# Substitutions in a nanobody designed against the iron donor protein CyaY

Target, CyaY from Acidobacteriota: MIDEQEFRRAAEAALDRLKRHLIEREEEDDAGFEVEEQHGVLNVLFDEPPGKFVITPNTPVRQIWISALSTSFKLDWDAAASAFVLPRSGEKLVPLVDRLIQERQEG

Starting binder, a 117-residue nanobody (VHH): EVQLVESGGGLVQPGGSLTLSCAASGFPIRGNMMAWYRQAPGKKRELVAYIDDEDDIDYMKSVKGRFTISRDNAKNSVYLQMNSLRAEDTAVYYCAAFIIESGRHYWGQGTLVTVSS

In silico complex, binder last:
């Protein structure tokens, strides 16, 4: 089990990479969302219809949680992949968020 | 404004039982993670039990089978039934919430449980 300090470092790095990725996407024409960060929580903000995704570390359970599409996604640290992944599929954080944004926009 | 108020702590003999209650206000507990932590003197605060946004429950190993977490969404309250109490269960118990919409943790002020002859 990843310890608390290791989790905090890994989650911070993962969320920073996700933020940078989403900012690059936000700058594209017709992105359809804005990215903000507050207190270690990333928000992906949509205008039409109004809504948001929330991506945040949940340190006590050693997971990154995503609130999106009226449900939650809980990613575990996979030491072999050096990444946070959905446990069943192995899908990593950045591809997952990209897919969720696409699903929301096709909606 | 988010508030969590614990109650039900007290002095109990080994082998006894207590029920802790946590009244939540400012947010619905339905759809959020609710948890109990404890902190004994000179020790780090530790996660005792939680019920997540999908009603999945887990316990720390030393309390599994003795403690039961539950929630009543209509009363916006969370409970910890503690049975077969031992001296090592002596601690201040804290109710906590992880509110998924904000991504933030919130804490109550705690209630003292003392297990002693």
């Amino acid at each position: 089990m990843i310890d608390e300090q290791e989790f905090r470092r890994a989650a911070e790095a993962a969320l920073d990479r996700l933020k940078r990725h989403l900012i690059e996407r936000e700058e594209e024409d017709d992105a359809g969302f804005e990215v903000e960060e507050q207190h270690g929580v990333l928000n992906v903000l949509f205008d039409e219809p109004p809504g948001k995704f929330v991506i945040t570390p949940n340190t006590p359970v050693r997971q990154i949680w995503i609130s999106a599409l009226s449900t939650s996604f809980k990613l575990d640290w996979d030491a072999a992949a050096s990444a946070f992944v959905l446990p069943r599929s192995g899908e990593k954080l950045v591809p997952l968020v990209d897919r969720l944004i696409q699903e929301r926009q096709e909606g | 404004e988010v508030q969590l108020v614990e109650s039900g702590g007290g002095l109990v003999q080994p082998g006894g039982s207590l029920t802790l209650s946590c009244a939540a206000s400012g947010f619905p507990i339905r759809g959020n993670m609710m948890a109990w932590y404890r902190q004994a003197p000179g020790k780090k605060r530790e996660l005792v039990a939680y019920i997540d946004d999908e009603d999945d429950i887990d316990y720390m190993k030393s309390v599994k089978g003795r403690f039961t977490i539950s929630r009543d969404n209509a009363k916006n309250s969370v409970y910890l039934q503690m049975n077969s109490l031992r001296a090592e269960d002596t601690a201040v118990y804290y109710c906590a919430a992880f509110i998924i919409e904000s991504g933030r943790h919130y804490w109550g002020q705690g209630t003292l449980v003392t297990v002693s002859s």

The site on CyaY consists mostly of strand residues: Lys52, Val54, Thr56, Pro57, Asn58, Arg62, Trp65, Ile66, Ser67, Thr71, Ser72 and Lys74. It also takes in helical Pro60 and Val61 and the loop residues Met1 and Ser70. Numbering runs sequentially along each chain and follows no antibody scheme.

All structures and outcomes here come from computational prediction and evaluation of the interface, not from measurement. Each candidate carries substitutions in the binder and is compared with its parent, the best design up to that point.

## CDR3 and the surface around target Trp65

Candidate 1 is F98Y/G103Y, both in CDR3. In the parent, Phe98 rests against target Thr56, Asn58 and Trp65, while Gly103 grazes target Val41 and Thr56. Against CyaY, this form is predicted to perform far worse than the parent. No reliable complex emerges, so its contacts are unknown. Either the added hydroxyl at 98 or the new ring at 103 could crowd the interface.

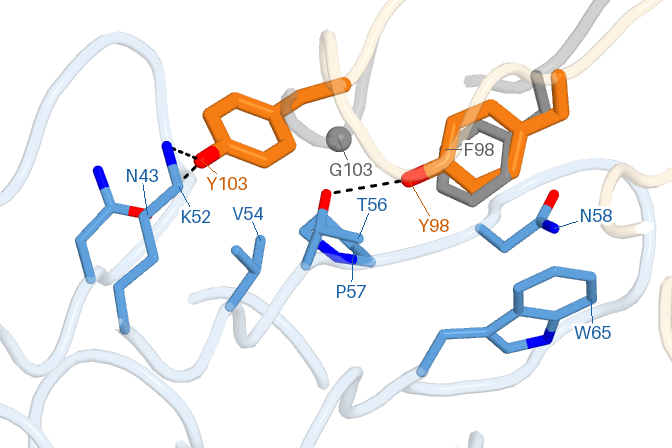
F98Y/G103Y, with old side chains in gray, new ones in orange and target residues, including Val54, Thr56, Asn58 and Trp65, in blue. Here and below, any dashes link polar atoms that lie close in one sampled model; some don't hold up in repeat predictions, and the text doesn't count them.

Candidate 2, F98L/E101I, replaces the same phenylalanine along with Glu101, which lies at the fringe of target Lys52 and Val54. After these substitutions, the binder is expected to bind more loosely. Its placement is uncertain. Leucine keeps position 98 hydrophobic but may match target Trp65 less well than a flat ring does, although Ile101 could also contribute.

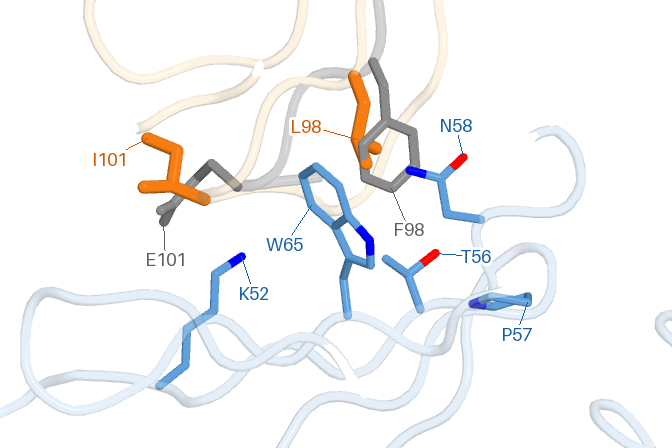
F98L/E101I near target Lys52, Thr56, Asn58 and Trp65.

Candidate 3, F98A, changes only the residue lying against target Thr56, Asn58 and Trp65. Introduced into the parent, it produces a large predicted loss in binding. The model finds no dependable orientation. A methyl group presumably cannot fill the space the ring occupies, which points to binder Phe98 as an anchor. The starting design remains the parent.

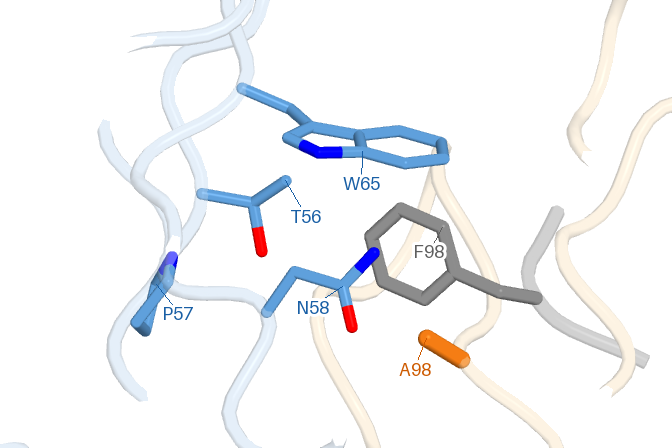
F98A beside target Thr56, Pro57, Asn58 and Trp65.

## The loops facing target Ser67 to Lys74

Candidate 4, E54R, reverses the charge of a CDR2 glutamate that forms a salt bridge with target Lys74. The variant is modelled as a better binder than the parent and is carried forward.

Arg54 hydrogen-bonds to target Thr71 and the Ser72 backbone, despite lying near the like charge of Lys74. The binder also repositions: its Met33 meets target Lys74, its Tyr37 hydrogen-bonds to target Asn58, and its Lys44 reaches target Glu4. Binder Met33 and Tyr50 leave target Val61, and binder Asp53 loses its salt bridge to Lys74. The gain may reflect this whole rearrangement as much as the arginine's own bonds.

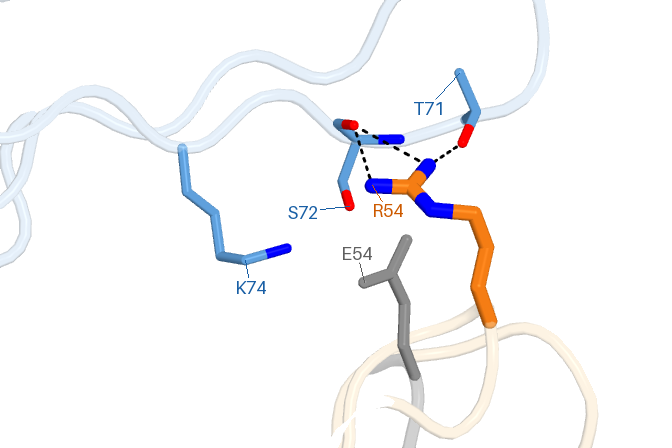
E54R with target Thr71, Ser72 and Lys74.

Candidate 5 is I100S/G103L. In CDR3, Ile100 makes a backbone hydrogen bond to target Ser67 and lies against Ser70, Thr71 and Ser72, while Gly103 skims target Val54 and Ser67. This form is predicted to perform far worse than the parent. It cannot be placed with confidence. Serine may give up the packing of isoleucine, and leucine may need room that glycine does not.

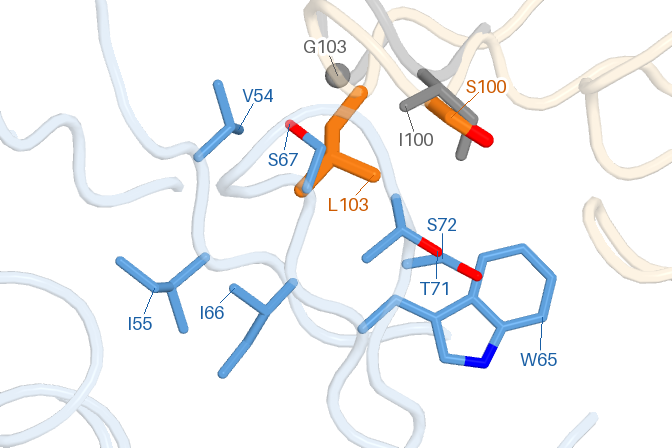
I100S/G103L laid onto the parent's pose, with target Val54, Ser67, Thr71 and Ser72.

Candidate 6, D52F, puts an aromatic ring in place of a CDR2 aspartate that is salt-bridged to target Lys74. After D52F, the binder is expected to bind far more loosely. No trustworthy complex is obtained. A plausible cause is that the target lysine loses its charge partner while binder Arg54, also positive, remains close by.

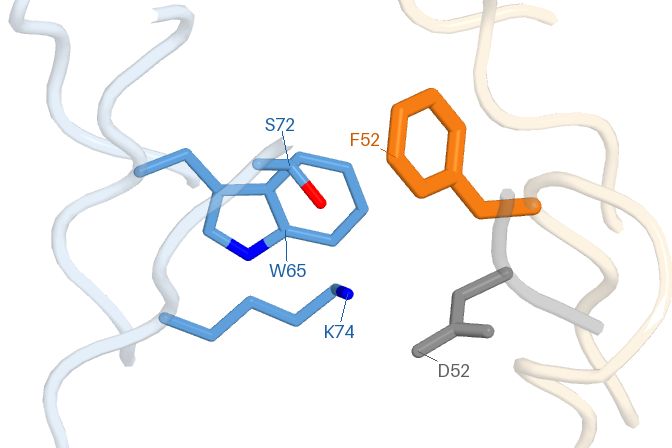
D52F near target Trp65, Ser72 and Lys74.

Candidate 7, Y50N, exchanges the CDR2 tyrosine lying against target Lys74 for a small amide. In the parent background, it produces a large computed loss in binding. The bound arrangement is unresolved. An aromatic ring can support the long aliphatic stem of a lysine, and asparagine is probably too short and polar to do so.

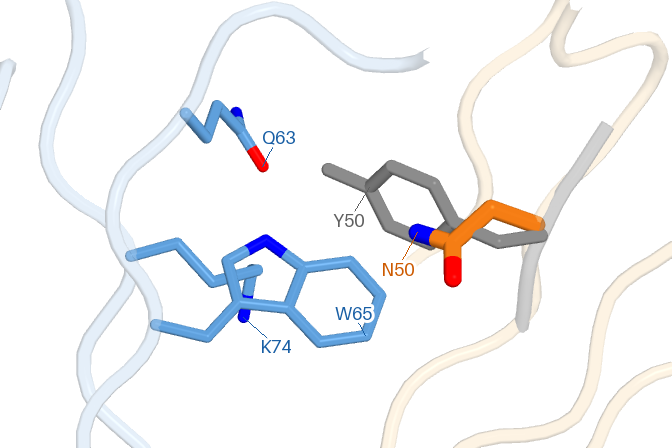
Y50N superposed on the parent's pose, with target Gln63, Trp65 and Lys74.

Candidate 8 is R54E/H105E. Arg54 hydrogen-bonds to target Thr71 and the Ser72 backbone, and His105 in CDR3 leans on target Trp65. The variant is modelled as a worse binder than the parent.

Glu54 regains the salt bridge to target Lys74 and bonds to Thr71, while Glu105 pairs with target Arg8 and touches Pro60. The binder moves, losing the contacts its Met33, Tyr37 and Lys44 gain with E54R. The new salt bridges apparently do not repay that loss, although the share of Glu105 is unknown.

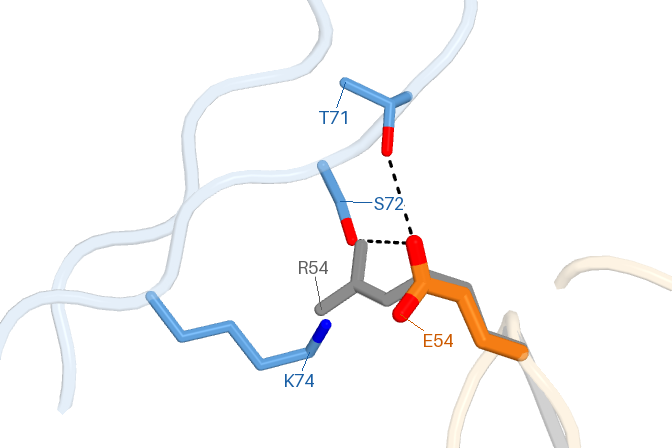
R54E with target Thr71, Ser72 and Lys74, the parent laid onto the variant's pose.

## Around target Thr71, Ser72 and Lys74

Candidate 9, D52G/D53P, alters neighboring CDR2 aspartates. Asp52 pairs with target Lys74, and Asp53 hydrogen-bonds to target Thr71 and Ser72. Against CyaY, this form is predicted to perform far worse than the parent. No convincing binding mode is found. Both carboxylates are gone, and a flexible glycine beside a constrained proline may also reshape the loop.

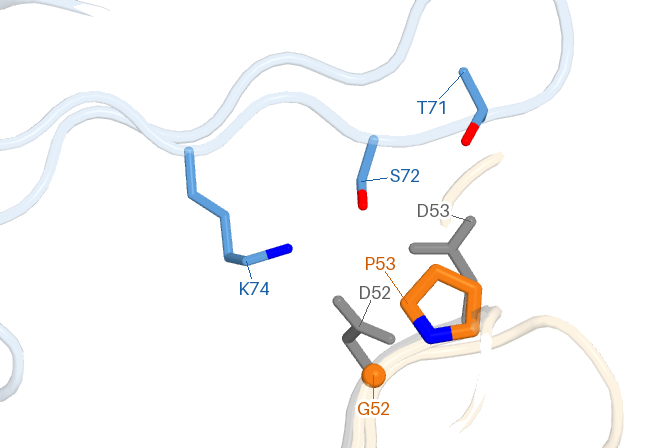
D52G/D53P laid onto the parent's pose, with target Thr71, Ser72 and Lys74.

Candidate 10, D52K/G103A, makes the partner of target Lys74 positive and adds a methyl group where Gly103 brushes target Val54 and Ser67. With both changes, the binder is expected to bind far more loosely. Its contacts cannot be assigned. Repulsion between the lysines is a likely cause, and every candidate lacking Asp52 fares poorly, but an effect of Ala103 is not excluded.

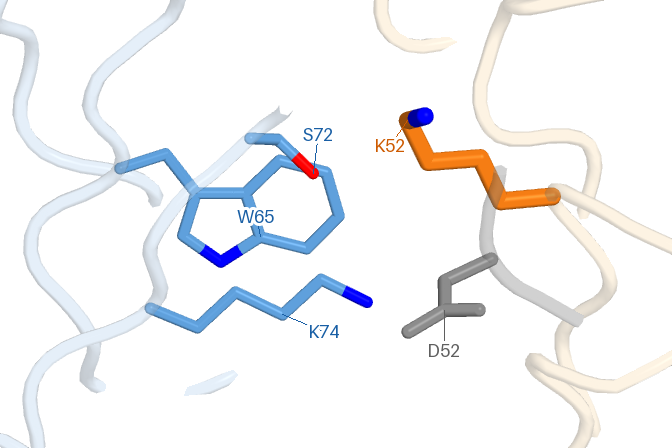
D52K beside target Trp65, Ser72 and Lys74.

Candidate 11 is M33F/D53E. Met33 in CDR1 sits against target Trp65 and Lys74, and Asp53 bonds to target Thr71 and Ser72. Introduced into the parent, the pair produces a large predicted gain in binding, and both substitutions join E54R in the new parent.

Phe33 keeps the partners of the methionine. Glu53 retains the hydrogen bonds, adds packing against target Thr71 and reaches the Ser72 backbone. Elsewhere, binder Phe98 gains target Ile66 and Ser72, and binder Arg45 meets target Pro60. Binder Tyr37 releases target Asn58 and Pro60, and binder Lys44 leaves target Glu4. The longer acid and the rigid ring may both improve the fit, but this candidate does not separate them.

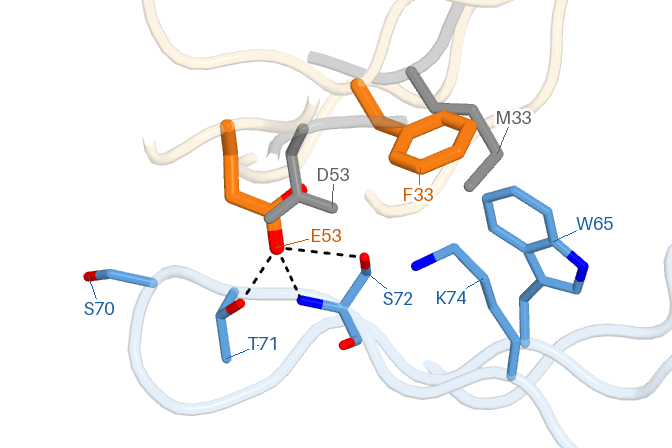
M33F/D53E with target Trp65, Thr71, Ser72 and Lys74.

Candidate 12, E53D, shortens the side chain that engages target Thr71 and Ser72 while keeping its charge. The variant is modelled as a far worse binder than the parent. It has no well-defined placement. The extra methylene of glutamate therefore seems important, probably for reach. Because Asp53 supports a modelled complex alongside Met33, this requirement may depend on having Phe33.

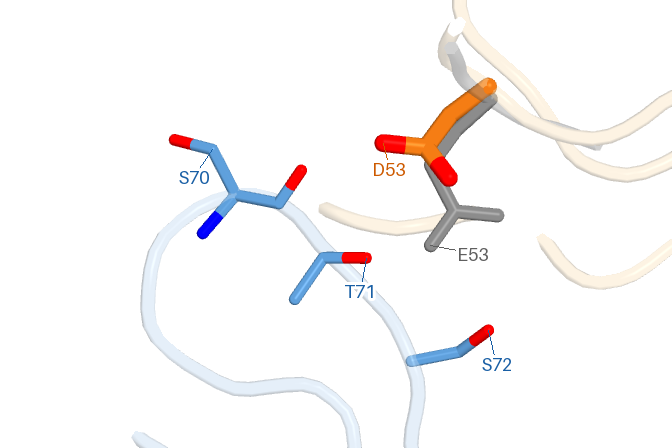
E53D superposed on the parent's pose, with target Ser70, Thr71 and Ser72.

Candidate 13 is E53H/I100K. Glu53 bonds to target Thr71 and Ser72, while Ile100 contacts target Ser70 and Thr71 and makes a backbone hydrogen bond to Ser67. This form is predicted to perform far worse than the parent. The complex is too uncertain to interpret. Histidine may not reproduce the bonding of the carboxylate, and lysine brings a charge to a position filled by a nonpolar group.

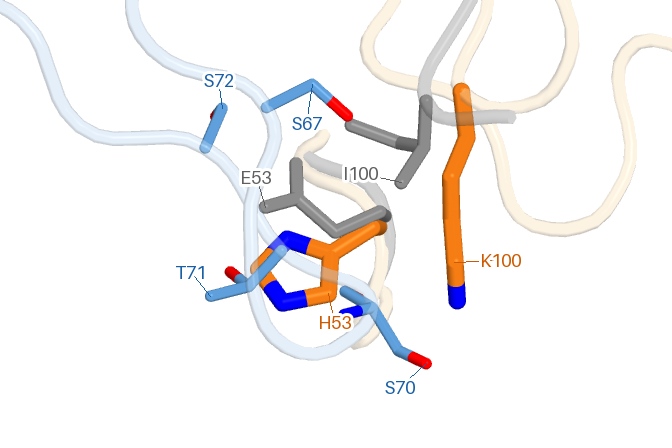
E53H/I100K laid onto the parent's pose, with target Ser67, Ser70, Thr71 and Ser72.

## CDR3 and CDR2 across the target strands

Candidate 14, E101S/G103L, changes peripheral CDR3 residues. Glu101 only just reaches target Lys52 and Ser67, and Gly103 lightly contacts target Val54, Thr56 and Ser67. After these substitutions, the binder is expected to bind far more loosely. No reliable structure results, and such faint contacts do not explain the size of the loss. The loop may rely on the small size or backbone freedom of glycine.

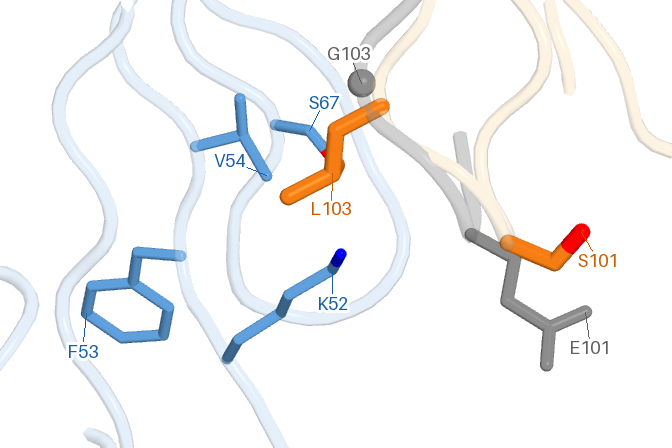
E101S/G103L superposed on the parent's pose, with target Lys52, Phe53, Val54 and Ser67.

Candidate 15, E53S/I100H, replaces the glutamate on target Thr71 and Ser72 and the isoleucine on target Ser70 and Thr71. In the parent background, the pair produces a large computed loss in binding. The model does not settle on an orientation. Serine is probably too short at 53, as aspartate appears to be, and histidine may pack poorly at 100.

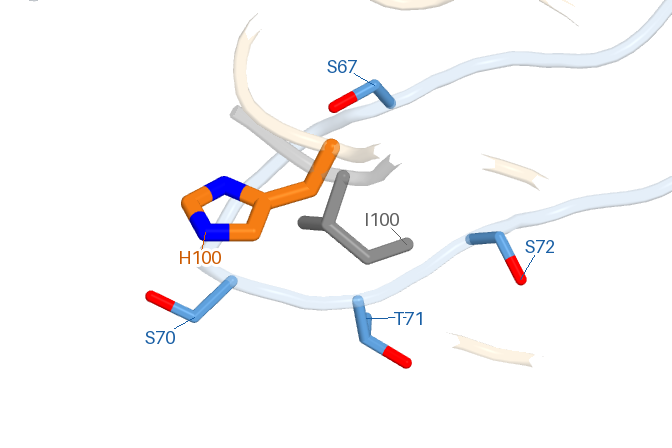
I100H laid onto the parent's pose, with target Ser67, Ser70, Thr71 and Ser72.

Candidate 16 is F98M/G103F. Phe98 now lies against target Trp65, Ile66, Ser67 and Ser72, and Gly103 grazes target Val54, Thr56 and Ser67. The variant is modelled as a worse binder than the parent.

Met98 keeps only target Trp65, whereas Phe103 covers the former partners of Phe98 plus target Val54 and Thr56. The binder shifts, bringing its Leu47 onto target Pro60 and Val61 as its Arg45 and Tyr37 leave them, and its His105 loses a hydrogen bond to target Asn58. A ring can thus fit at 103 in this altered arrangement, where it may partly stand in for the one removed from 98.

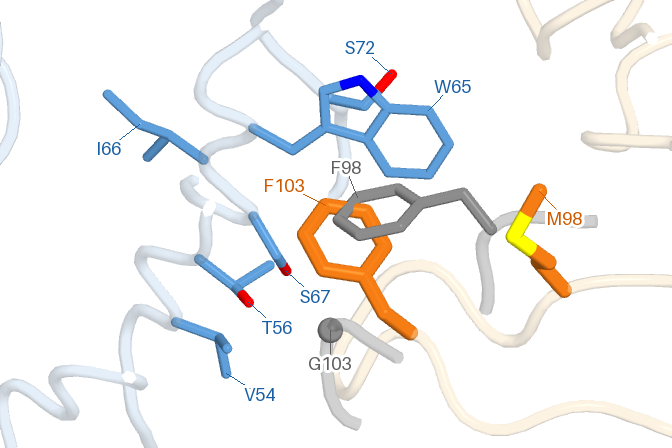
F98M/G103F with target Val54, Thr56, Trp65, Ile66, Ser67 and Ser72.

Candidate 17 is R54Y/H105F. In this parent, Arg54 has only marginal contact with target Thr71, while His105 hydrogen-bonds to target Asn58 and rests against both it and Trp65. Against CyaY, this form is predicted to perform better than the parent, and both substitutions are kept.

Tyr54 lies against target Thr71. Phe105 gives up the hydrogen bond but spreads over target Thr56, Pro57, Asn58 and Trp65. Broader packing is the likely benefit, though neither substitution can be credited alone.

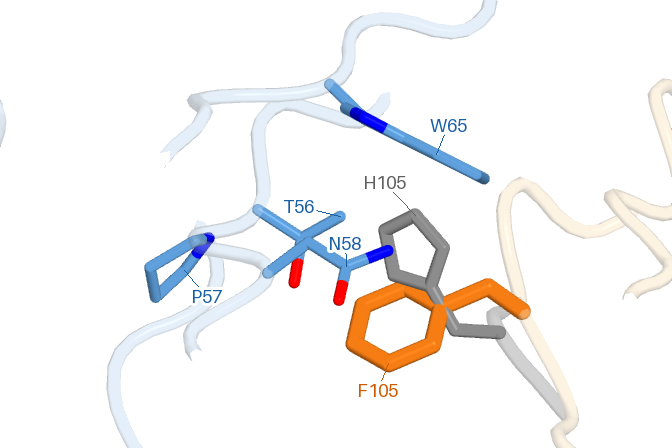
H105F beside target Thr56, Pro57, Asn58 and Trp65.

Candidate 18 is E101L/G103Y. Glu101 brushes target Lys52, and Gly103 skims target Val54, Thr56 and Ser67. With these changes, the binder is expected to bind far more loosely, so the parent is retained. No credible complex is available. Tyr103 may compete for the surface held by binder Phe98, and removing the acid near target Lys52 may add to the cost.

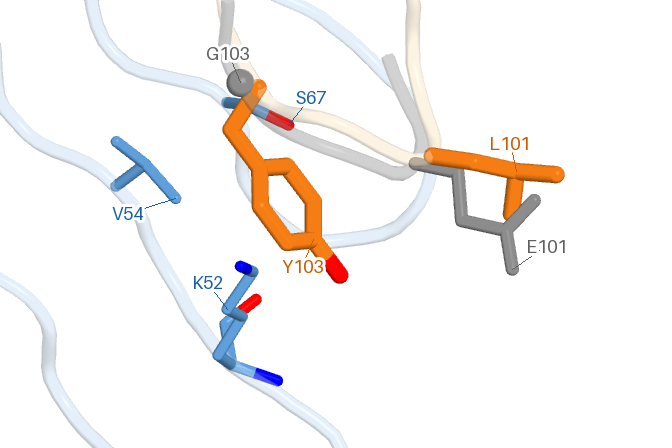
E101L/G103Y superposed on the parent's pose, with target Lys52, Val54 and Ser67.

## The whole interface

The best design overall is candidate 17, which carries M33F/D53E/E54Y/H105F relative to the start. It is predicted to bind far better than the starting nanobody, and its interface is modelled with confidence.

Final sequence: EVQLVESGGGLVQPGGSLTLSCAASGFPIRGNFMAWYRQAPGKKRELVAYIDEYDDIDYMKSVKGRFTISRDNAKNSVYLQMNSLRAEDTAVYYCAAFIIESGRFYWGQGTLVTVSS

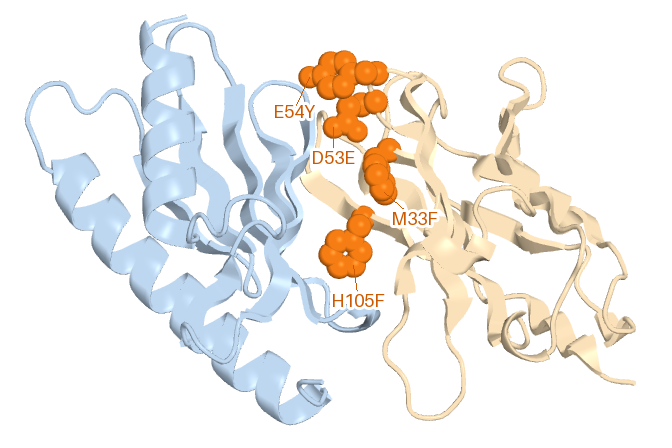
The final complex, with CyaY in pale blue, the binder in pale orange and the side chains of M33F/D53E/E54Y/H105F as orange spheres.

The predictions favor a binder that covers the strands around target Trp65 with aromatic rings. Binder Phe98 holds the stretch from target Trp65 to Ser67 together with Ser72, and binder Phe105 extends the cover toward target Thr56 to Asn58. Along target Ser70 to Ser72, the favored arrangement is a long, hydrogen-bonding acid at binder position 53, accompanied by nonpolar Ile100 and by Tyr54. Position 54 is comparatively tolerant, since arginine also serves in earlier parents.

Near target Lys74, the favored design has a ring at position 33 and retains Tyr50 and Asp52. Replacing either of the latter is costly in an earlier parent, although neither is a main contact in the final model. The framework completes the interface: binder Tyr37, Arg45 and Trp107 gather around target Pro60 and Val61, Trp107 also hydrogen-bonds to target Asn58, and binder Lys44 meets target Met1 and Arg62.

The predictions disfavor removing the ring at 98 or 50, losing the acid at 52, and shortening Glu53 in the presence of Phe33. Added salt bridges do not ensure a predicted gain. Position 103 is most safely left as glycine, because every candidate that enlarges it fares worse, although each also carries another substitution.